Side-chain edits in an antibody Fv modeled against NrdH-redoxin

The target was a protein annotated as NrdH-redoxin, from a Gammaproteobacteria bacterium. Its site comprised helical surfaces and an adjoining strand and loops, presenting acidic, basic and nonpolar side chains. All complexes were computer models, and every binding outcome was predicted from them rather than measured.

Target sequence: MRLIRFVLGRIILLVNWLTLPKGLERSEEAQRVVDEKLQDYRLYELTACPFCVRVRRECVRLSLPITRCNVSDPAVKAELEAGGGQFQVPCLRIARADDADEWLYESAEIVAYLRQQFLPQDMASSS

Starting Fv: VH: EVKLLESGPGLVAPSESLSITCTISGFSLKNRRVSWIRQPPGKGLEWLGVIYRMGFATFNSLFKSRLSITRDNSKSQVFLEMDSLQTDDTAMYYCAKSDGKDTLAYWGQGTSVTVSS VL: EIVMTQSPKFMSTSIGDRVNITCKATQNVENFLTWYQQKPGQSPQALIFLASKRFTGVPARFTGSGSGTDFTLTINNVKSEDLADYFCLQNDLMTLTFGSGTKLEIK

Modelled complex:
Amino acid sequence: MRLIRFVLGRIILLVNWLTLPKGLERSEEAQRVVDEKLQDYRLYELTACPFCVRVRRECVRLSLPITRCNVSDPAVKAELEAGGGQFQVPCLRIARADDADEWLYESAEIVAYLRQQFLPQDMASSS
Amino acid sequence: EVKLLESGPGLVAPSESLSITCTISGFSLKNRRVSWIRQPPGKGLEWLGVIYRMGFATFNSLFKSRLSITRDNSKSQVFLEMDSLQTDDTAMYYCAKSDGKDTLAYWGQGTSVTVSS
Amino acid sequence: EIVMTQSPKFMSTSIGDRVNITCKATQNVENFLTWYQQKPGQSPQALIFLASKRFTGVPARFTGSGSGTDFTLTINNVKSEDLADYFCLQNDLMTLTFGSGTKLEIK
């Protein structure tokens, strides 16, 4: 019941921590550019959510220290509901100059977008 | 309630192009990607490609050179274009949309495409 | 690339039976596996997501299990309306891979 779900949540987090992928290596200059661009991004999430873990693992693969907003905080939950229009995680908030923020739902959407934006051209060569 | 409806030509001659429109109706469709899938008669499902909410598309590598997927959000429509059709492209063609579970929860009824001279 | 292999390819069963359909992946897909039902003349309908969670409206007699590379869809107390093809689907976040399919017939 509640104890079983708590224990399963801790197991998920432990496995995730033990199996973290090796991050993409960039020059210090290239990584600084990436980190500055990431100031426009917020990942709304829950720590033990499997879909959120999927996105966080991709962030690790891409060496993206993205700002995480945990929706267990009622203020963060309210912000997500007001801005994105529904309470669903993960959600990527993207700040845009001269336009409303983009609220991108679904882990597959988020991962595809992050790869398109941050994966180097020689490694992102799609076919 | 979300509904998808495919509309296509039915019959196409070999070497010609296929154009199929997926029209989506229902509450709030803006935040979900749309995939195209086909099913040859009596066979399994083949994923063709997907167009993401942000406007870019990715494709099954077997079909990549012949496919284009675009969308018009103002009309709630997604378009599949396929070039150089052959008889083995005969299939039921579906569009499908996720419901936020990283899977395809909403499917159209399909449109039958026959490639024959 | 990930290949999804289902077994059996064909199955004939009786009303009230318990049926197991398996799906095997060539690579670890964790629990990101979906099961679909396709009744004759219809488009696919989603049954199970995250390997074991039922979609809204799916009868409790449909259960999913497994993780990693080996997955099972179980139909308890088979009914006549369960005549269909069954497919698994793997989503690696960039591509979708369907299983080879299982045709279930009711005696």

Residues were numbered sequentially along each chain. Each mutant was built on and compared with the baseline, the best design up to that point.

The first mutant combined heavy D99N and light N91M. Heavy D99 had no steady contact, while the backbone of light N91 hydrogen-bonded to target R54. The pair was predicted to impair binding and was discarded. No reliable pose emerged, leaving the cause unresolved.

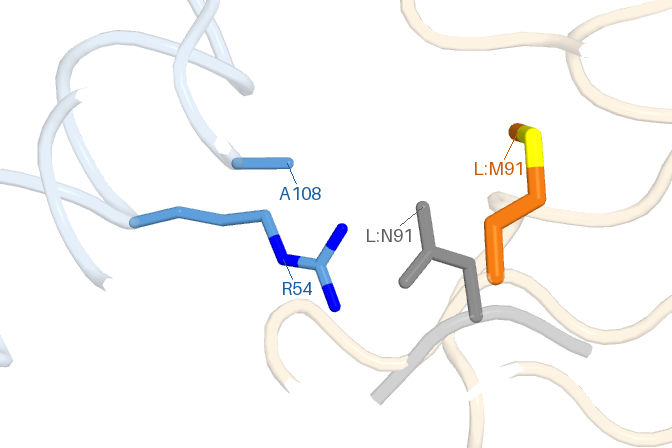
Light N91M near target R54 and A108, with the old side chain gray, the new one orange and target residues blue. Only one of the repeated predictions is pictured each time, with dashes for its possible hydrogen bonds; the text counts only contacts that most of the models share.

Heavy R53M was tested with light D92Y and M94W. In CDR-H2, heavy R53 formed a salt bridge with target E102, packed against L104 and bonded through its backbone to E109. Light D92 grazed target R54, and light M94 rested on target A112 and R115. Predicted binding was impaired, and the edits were dropped. The mutant could not be placed confidently; two bulky aromatics may have crowded CDR-L3.

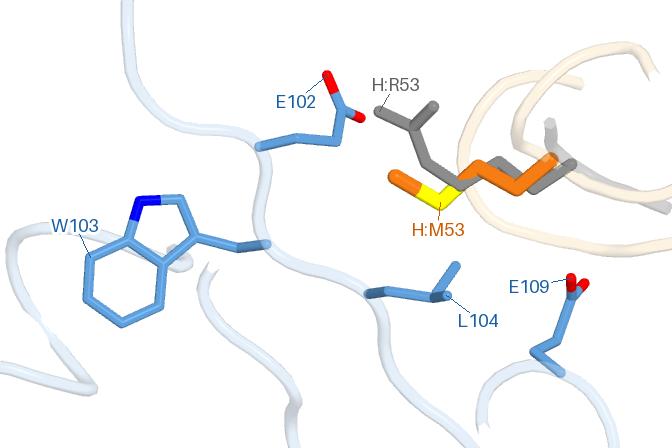
Heavy R53M beside target E102, W103, L104 and E109.

Another mutant carried heavy N31D, Y52T and F56L. Heavy N31 had no stable partner, but heavy Y52 covered target E109 and A112, and heavy F56 covered target A112, Y113 and Q116. These edits were predicted to impair binding severely and were rejected. The pose was uncertain, though smaller side chains plausibly covered this helix less well than the rings.

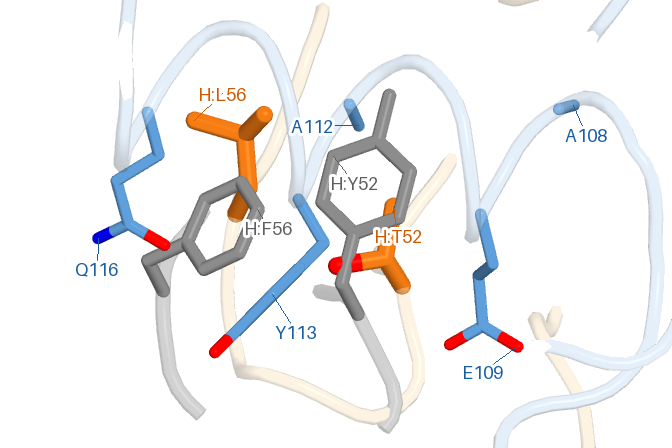
Heavy F56L and Y52T with target A108, E109, A112, Y113 and Q116.

Heavy R33T and S98P altered two partners of target E106. Heavy R33 formed a salt bridge with it and also contacted target E109, while heavy S98 supplied a hydrogen bond. A large predicted impairment left the baseline unchanged. No dependable pose was found, but removing both a positive charge and a hydroxyl probably left the carboxylate poorly satisfied.

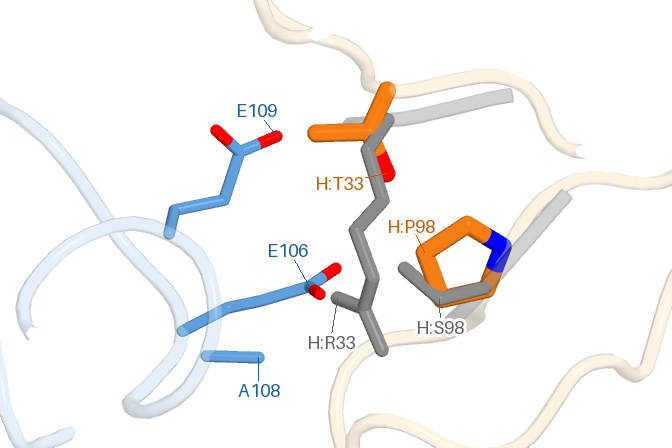
Heavy R33T and S98P overlaid on the baseline pose, near target E106, A108 and E109.

Heavy D102E was paired with light L93Q. In CDR-H3, heavy D102 touched target F51, formed a salt bridge with R54 and hydrogen-bonded to S107 and the A108 backbone. Light L93 packed against target R54, A108 and V111. The mutant was predicted to improve binding and became the baseline. The glutamate kept the aspartate's contacts and added packing and a bond to the target S107 backbone, while light Q93 made no steady contact. The longer reach may have outweighed both the lost leucine packing and a close approach to the like-charged target E106.

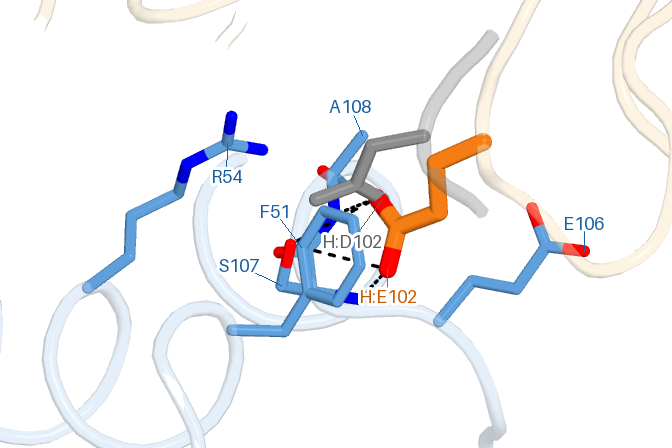
Heavy D102E among target F51, R54, E106, S107 and A108.

Light N31F and M94V replaced an asparagine that brushed target P50 and a methionine now lying against target V111, A112 and R115. Predicted binding was essentially unchanged, so the baseline stood. The phenylalanine found no steady partner, and the valine reached only target R115. A new salt bridge between light E30 and target R57 may have offset the reduced packing.

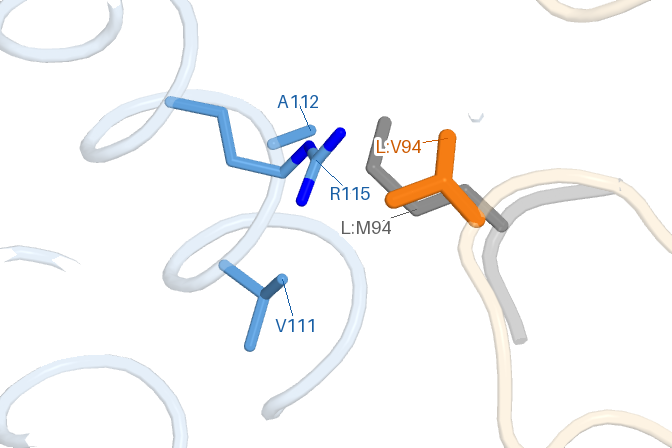
Light M94V beside target V111, A112 and R115.

Heavy R33P, Y52R and F56Y were introduced together. Heavy R33 then bridged target E106 and E109, and the two rings lay along the target helix from E109 to Q116. The combination was predicted to impair binding and was set aside. Heavy R52 gained a salt bridge to target E109, and heavy Y56 hydrogen-bonded to the helix backbone, but heavy P33 retained only packing on target E109. The gains apparently did not repay the lost arginine interactions.

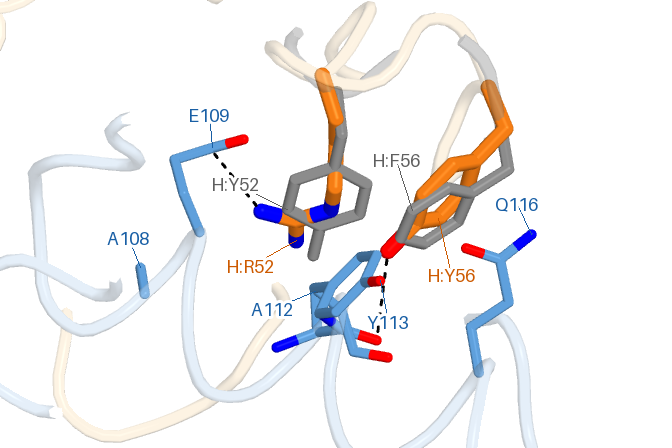
Heavy F56Y and Y52R with target A108, E109, A112, Y113 and Q116.

Heavy S98D and E102Q changed the serine bonded to target E106 and the glutamate paired with target R54. Binding was predicted to be greatly impaired, and neither edit was kept. Although the pose was unreliable, the chemistry suggested two penalties: a new acid facing target E106 and no countercharge from heavy position 102 for target R54.

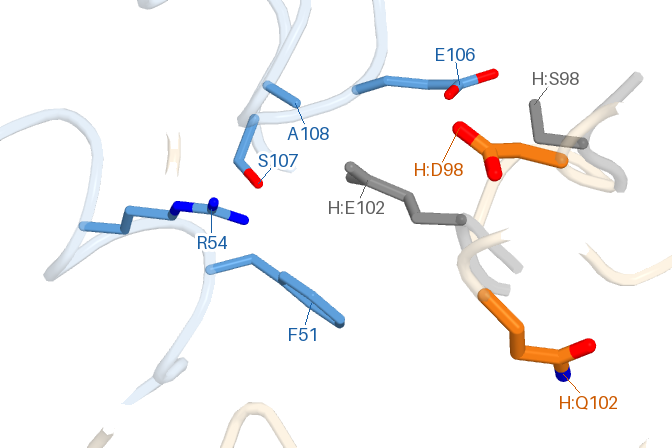
Heavy E102Q and S98D near target F51, R54, E106, S107 and A108.

Heavy Y52E and S98A were combined with light F32W. Heavy Y52 contacted target E109 and A112, heavy S98 bonded to target E106, and light F32 lay against target P50, F51 and R54. This mutant was discarded after a large predicted impairment. It yielded no trustworthy pose; repulsion between the new glutamate and target E109 was one possible cause.

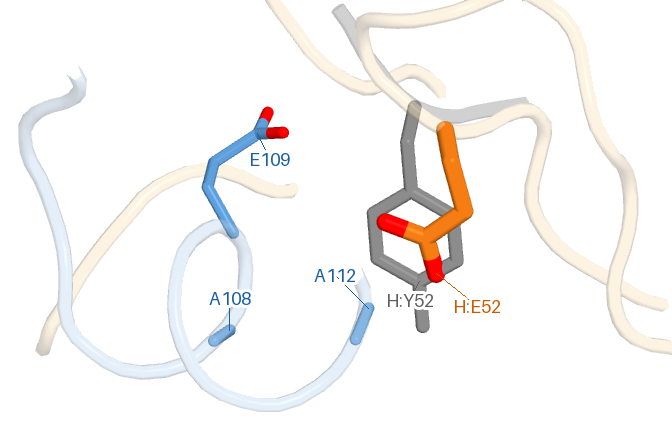
Heavy Y52E overlaid on the baseline pose, near target A108, E109 and A112.

Heavy E102K accompanied light N91D and D92Y. All three original residues met target R54, through a salt bridge, a backbone hydrogen bond and a marginal contact, respectively. The edits were predicted to impair binding sharply and were dropped. Placement was uncertain, but a lysine would be expected to repel the arginine that glutamate had attracted.

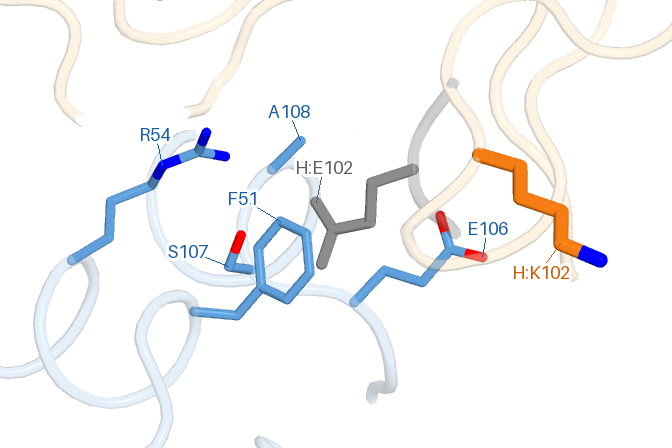
Heavy E102K overlaid on the baseline pose, with target F51, R54, E106, S107 and A108.

Heavy N31R and R53S were tested with light Q93D. Neither heavy N31 nor light Q93 had a steady contact, whereas heavy R53 engaged target E102, W103, L104 and E109. Improved binding was predicted, and all three edits were carried forward. Heavy R31 hydrogen-bonded to the target G84 backbone. Heavy S53 gave up the strand contacts but kept the backbone bond to target E109 and added a side-chain bond to it. Light D93 grazed target R54 and R115, where its charge was plausibly favorable. The individual contributions could not be separated.

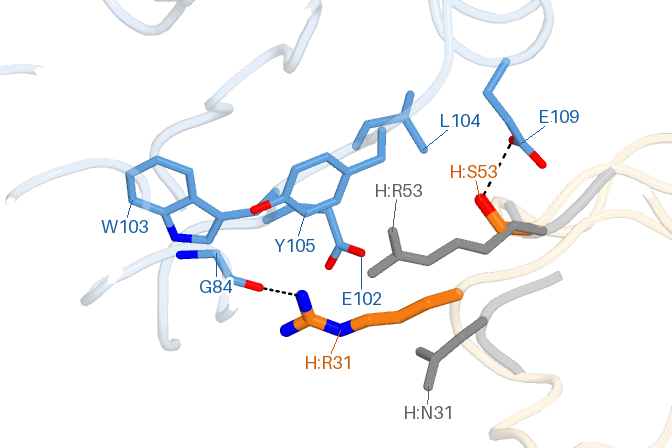
Heavy R53S and N31R with target G84, E102, W103, L104, Y105 and E109.

Heavy S53H and D99H replaced that serine, bonded to target E109, and an aspartate skimming target E106. The pair was predicted to impair binding markedly and was rejected. Heavy H53 packed against target L104 but lost the side-chain bond to E109, and heavy H99 had no steady partner. Heavy S98 also lost its bond to target E106, and heavy K101 displaced heavy E102 as a contact of target F51. Despite a new salt bridge from heavy R33 to target E109, CDR-H3 appeared to sit less favorably.

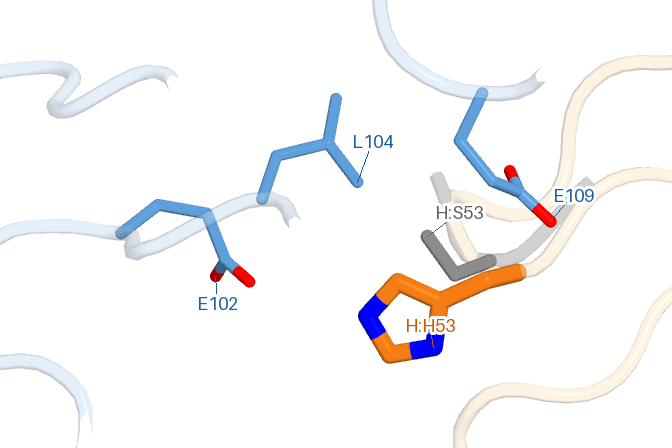
Heavy S53H near target E102, L104 and E109.

Heavy A57T and E102R changed an alanine without steady contacts and the glutamate bound to target R54, S107 and A108. Predicted binding was strongly impaired, so the baseline was retained. No confident placement resulted. As with lysine, a positive charge facing target R54 was the likely problem.

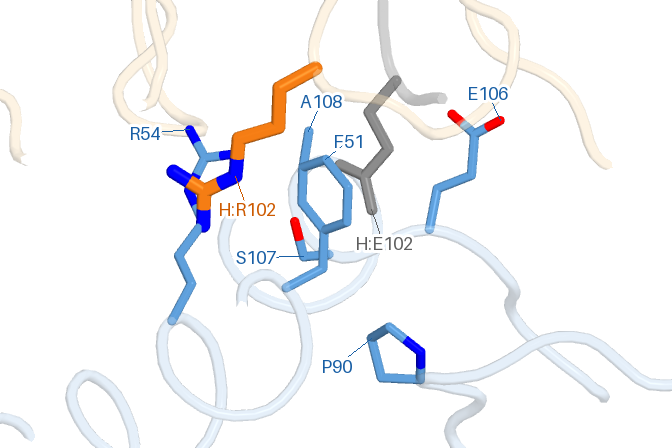
Heavy E102R overlaid on the baseline pose, among target F51, R54, P90, E106, S107 and A108.

A further mutant carried heavy R33Q, Y52D and G100L. Heavy R33 engaged target E106 and E109, heavy Y52 covered target E109 and A112, and heavy G100 lightly touched target Q88 and E106. The set was predicted to impair binding substantially and was abandoned. Its pose was unresolved, but losing a base and adding an acid probably suited this acidic patch poorly.

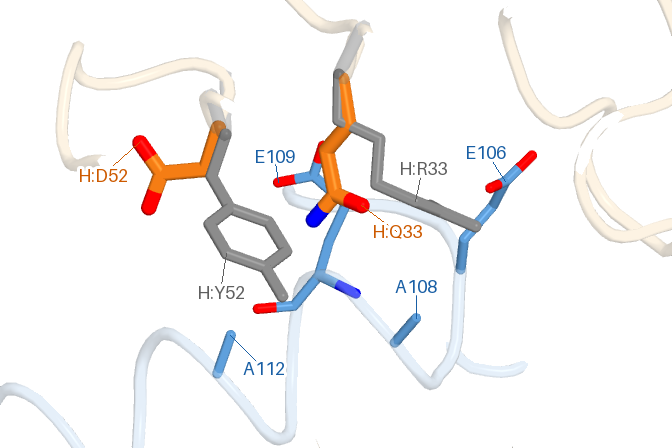
Heavy R33Q and Y52D overlaid on the baseline pose, near target E106, A108, E109 and A112.

Heavy K30R was paired with light M94L. The lysine had no steady contact, and the methionine packed against target A112 and R115. These edits were predicted to improve binding and entered the baseline. Heavy R30 formed a salt bridge with target E102, despite lying near the like-charged target R96. Light L94 covered target A108, V111, A112 and R115. The added charge pair and the broader nonpolar fit could each have contributed.

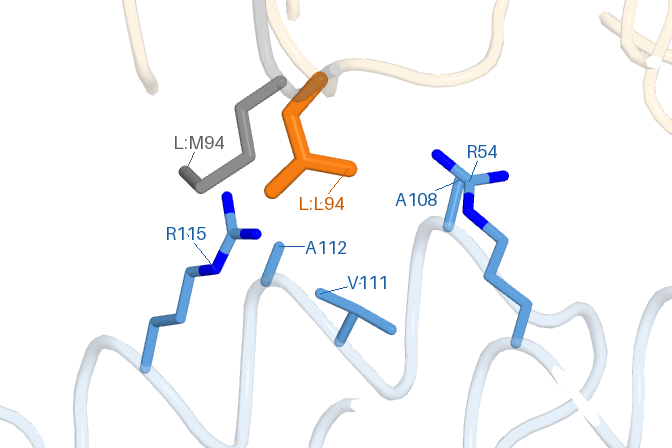
Light M94L with target R54, A108, V111, A112 and R115.

Heavy S98T and light L94P altered the serine bonded to target E106 and the leucine covering that nonpolar patch. The prediction was impaired binding, and both edits were discarded. Threonine kept the hydrogen bond, but proline touched only target R115. Heavy R30 lost its salt bridge, while others formed from heavy R33 to target E109 and from light E30 to target R57. Because the valine mutant had tolerated similarly reduced packing, proline's backbone constraint or the threonine may also have mattered.

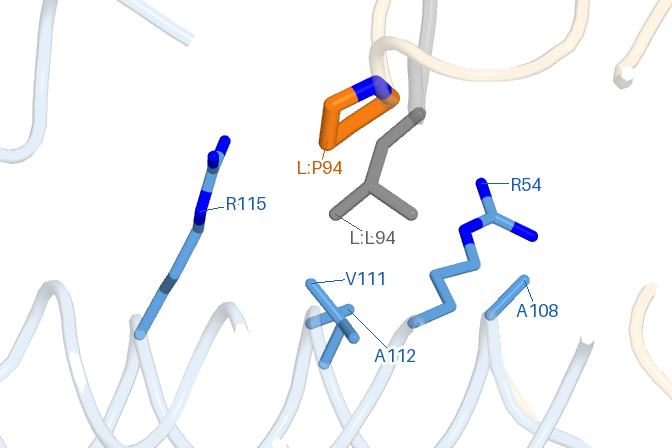
Light L94P beside target R54, A108, V111, A112 and R115.

Heavy S53T, F56P and G100F were combined. Heavy S53 bonded to target E109, heavy F56 covered target A112, Y113 and Q116, and heavy G100 grazed target Q88 and E106. The mutant was predicted to impair binding heavily and was not adopted. Threonine preserved the bonds and heavy F100 packed against target Q88, but proline reached only target Q116. Heavy R32 gained a salt bridge to target E106, while those from heavy R30 to target E102 and heavy E102 to target R54 disappeared. These losses and the reduced helix coverage probably dominated.

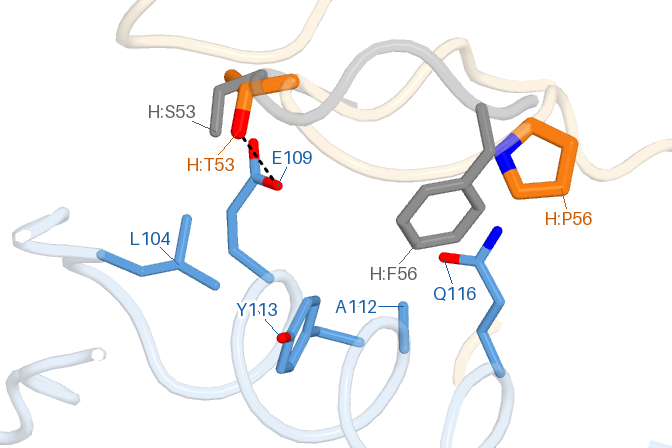
Heavy S53T and F56P with target L104, E109, A112, Y113 and Q116.

The best design overall differed from the start by heavy K30R, N31R, R53S and D102E and light L93D and M94L. Its interface was modeled confidently, and its predicted binding was greatly improved.

Final Fv: VH: EVKLLESGPGLVAPSESLSITCTISGFSLRRRRVSWIRQPPGKGLEWLGVIYSMGFATFNSLFKSRLSITRDNSKSQVFLEMDSLQTDDTAMYYCAKSDGKETLAYWGQGTSVTVSS VL: EIVMTQSPKFMSTSIGDRVNITCKATQNVENFLTWYQQKPGQSPQALIFLASKRFTGVPARFTGSGSGTDFTLTINNVKSEDLADYFCLQNDDLTLTFGSGTKLEIK

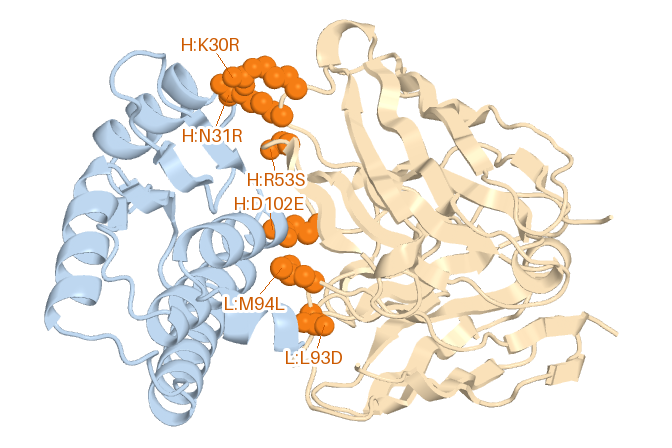
The final complex, with the target pale blue, the binder pale orange and side chains differing from the start shown as orange spheres.

The predictions favored complementary charges across this site, although every mutant carried several edits, so positional preferences remained inferences. Target R54 and the helix start at S107 and A108 were best met by glutamate at heavy 102. Target E106 and E109 favored arginine at heavy 33 and small hydroxyl side chains at heavy 53 and 98. Arginines at heavy 30 and 31 reached target E102 and G84. The favored packing placed heavy Y52, M54 and F56 and light L94 along the target surface from L104 to Q116, with light F32 and L50 against target F51. The predictions disfavored mutants with neutral or basic residues at heavy 102, acids at heavy 52 or 98, loss of heavy R33, a nonaromatic residue at heavy 56, or proline at these interface positions.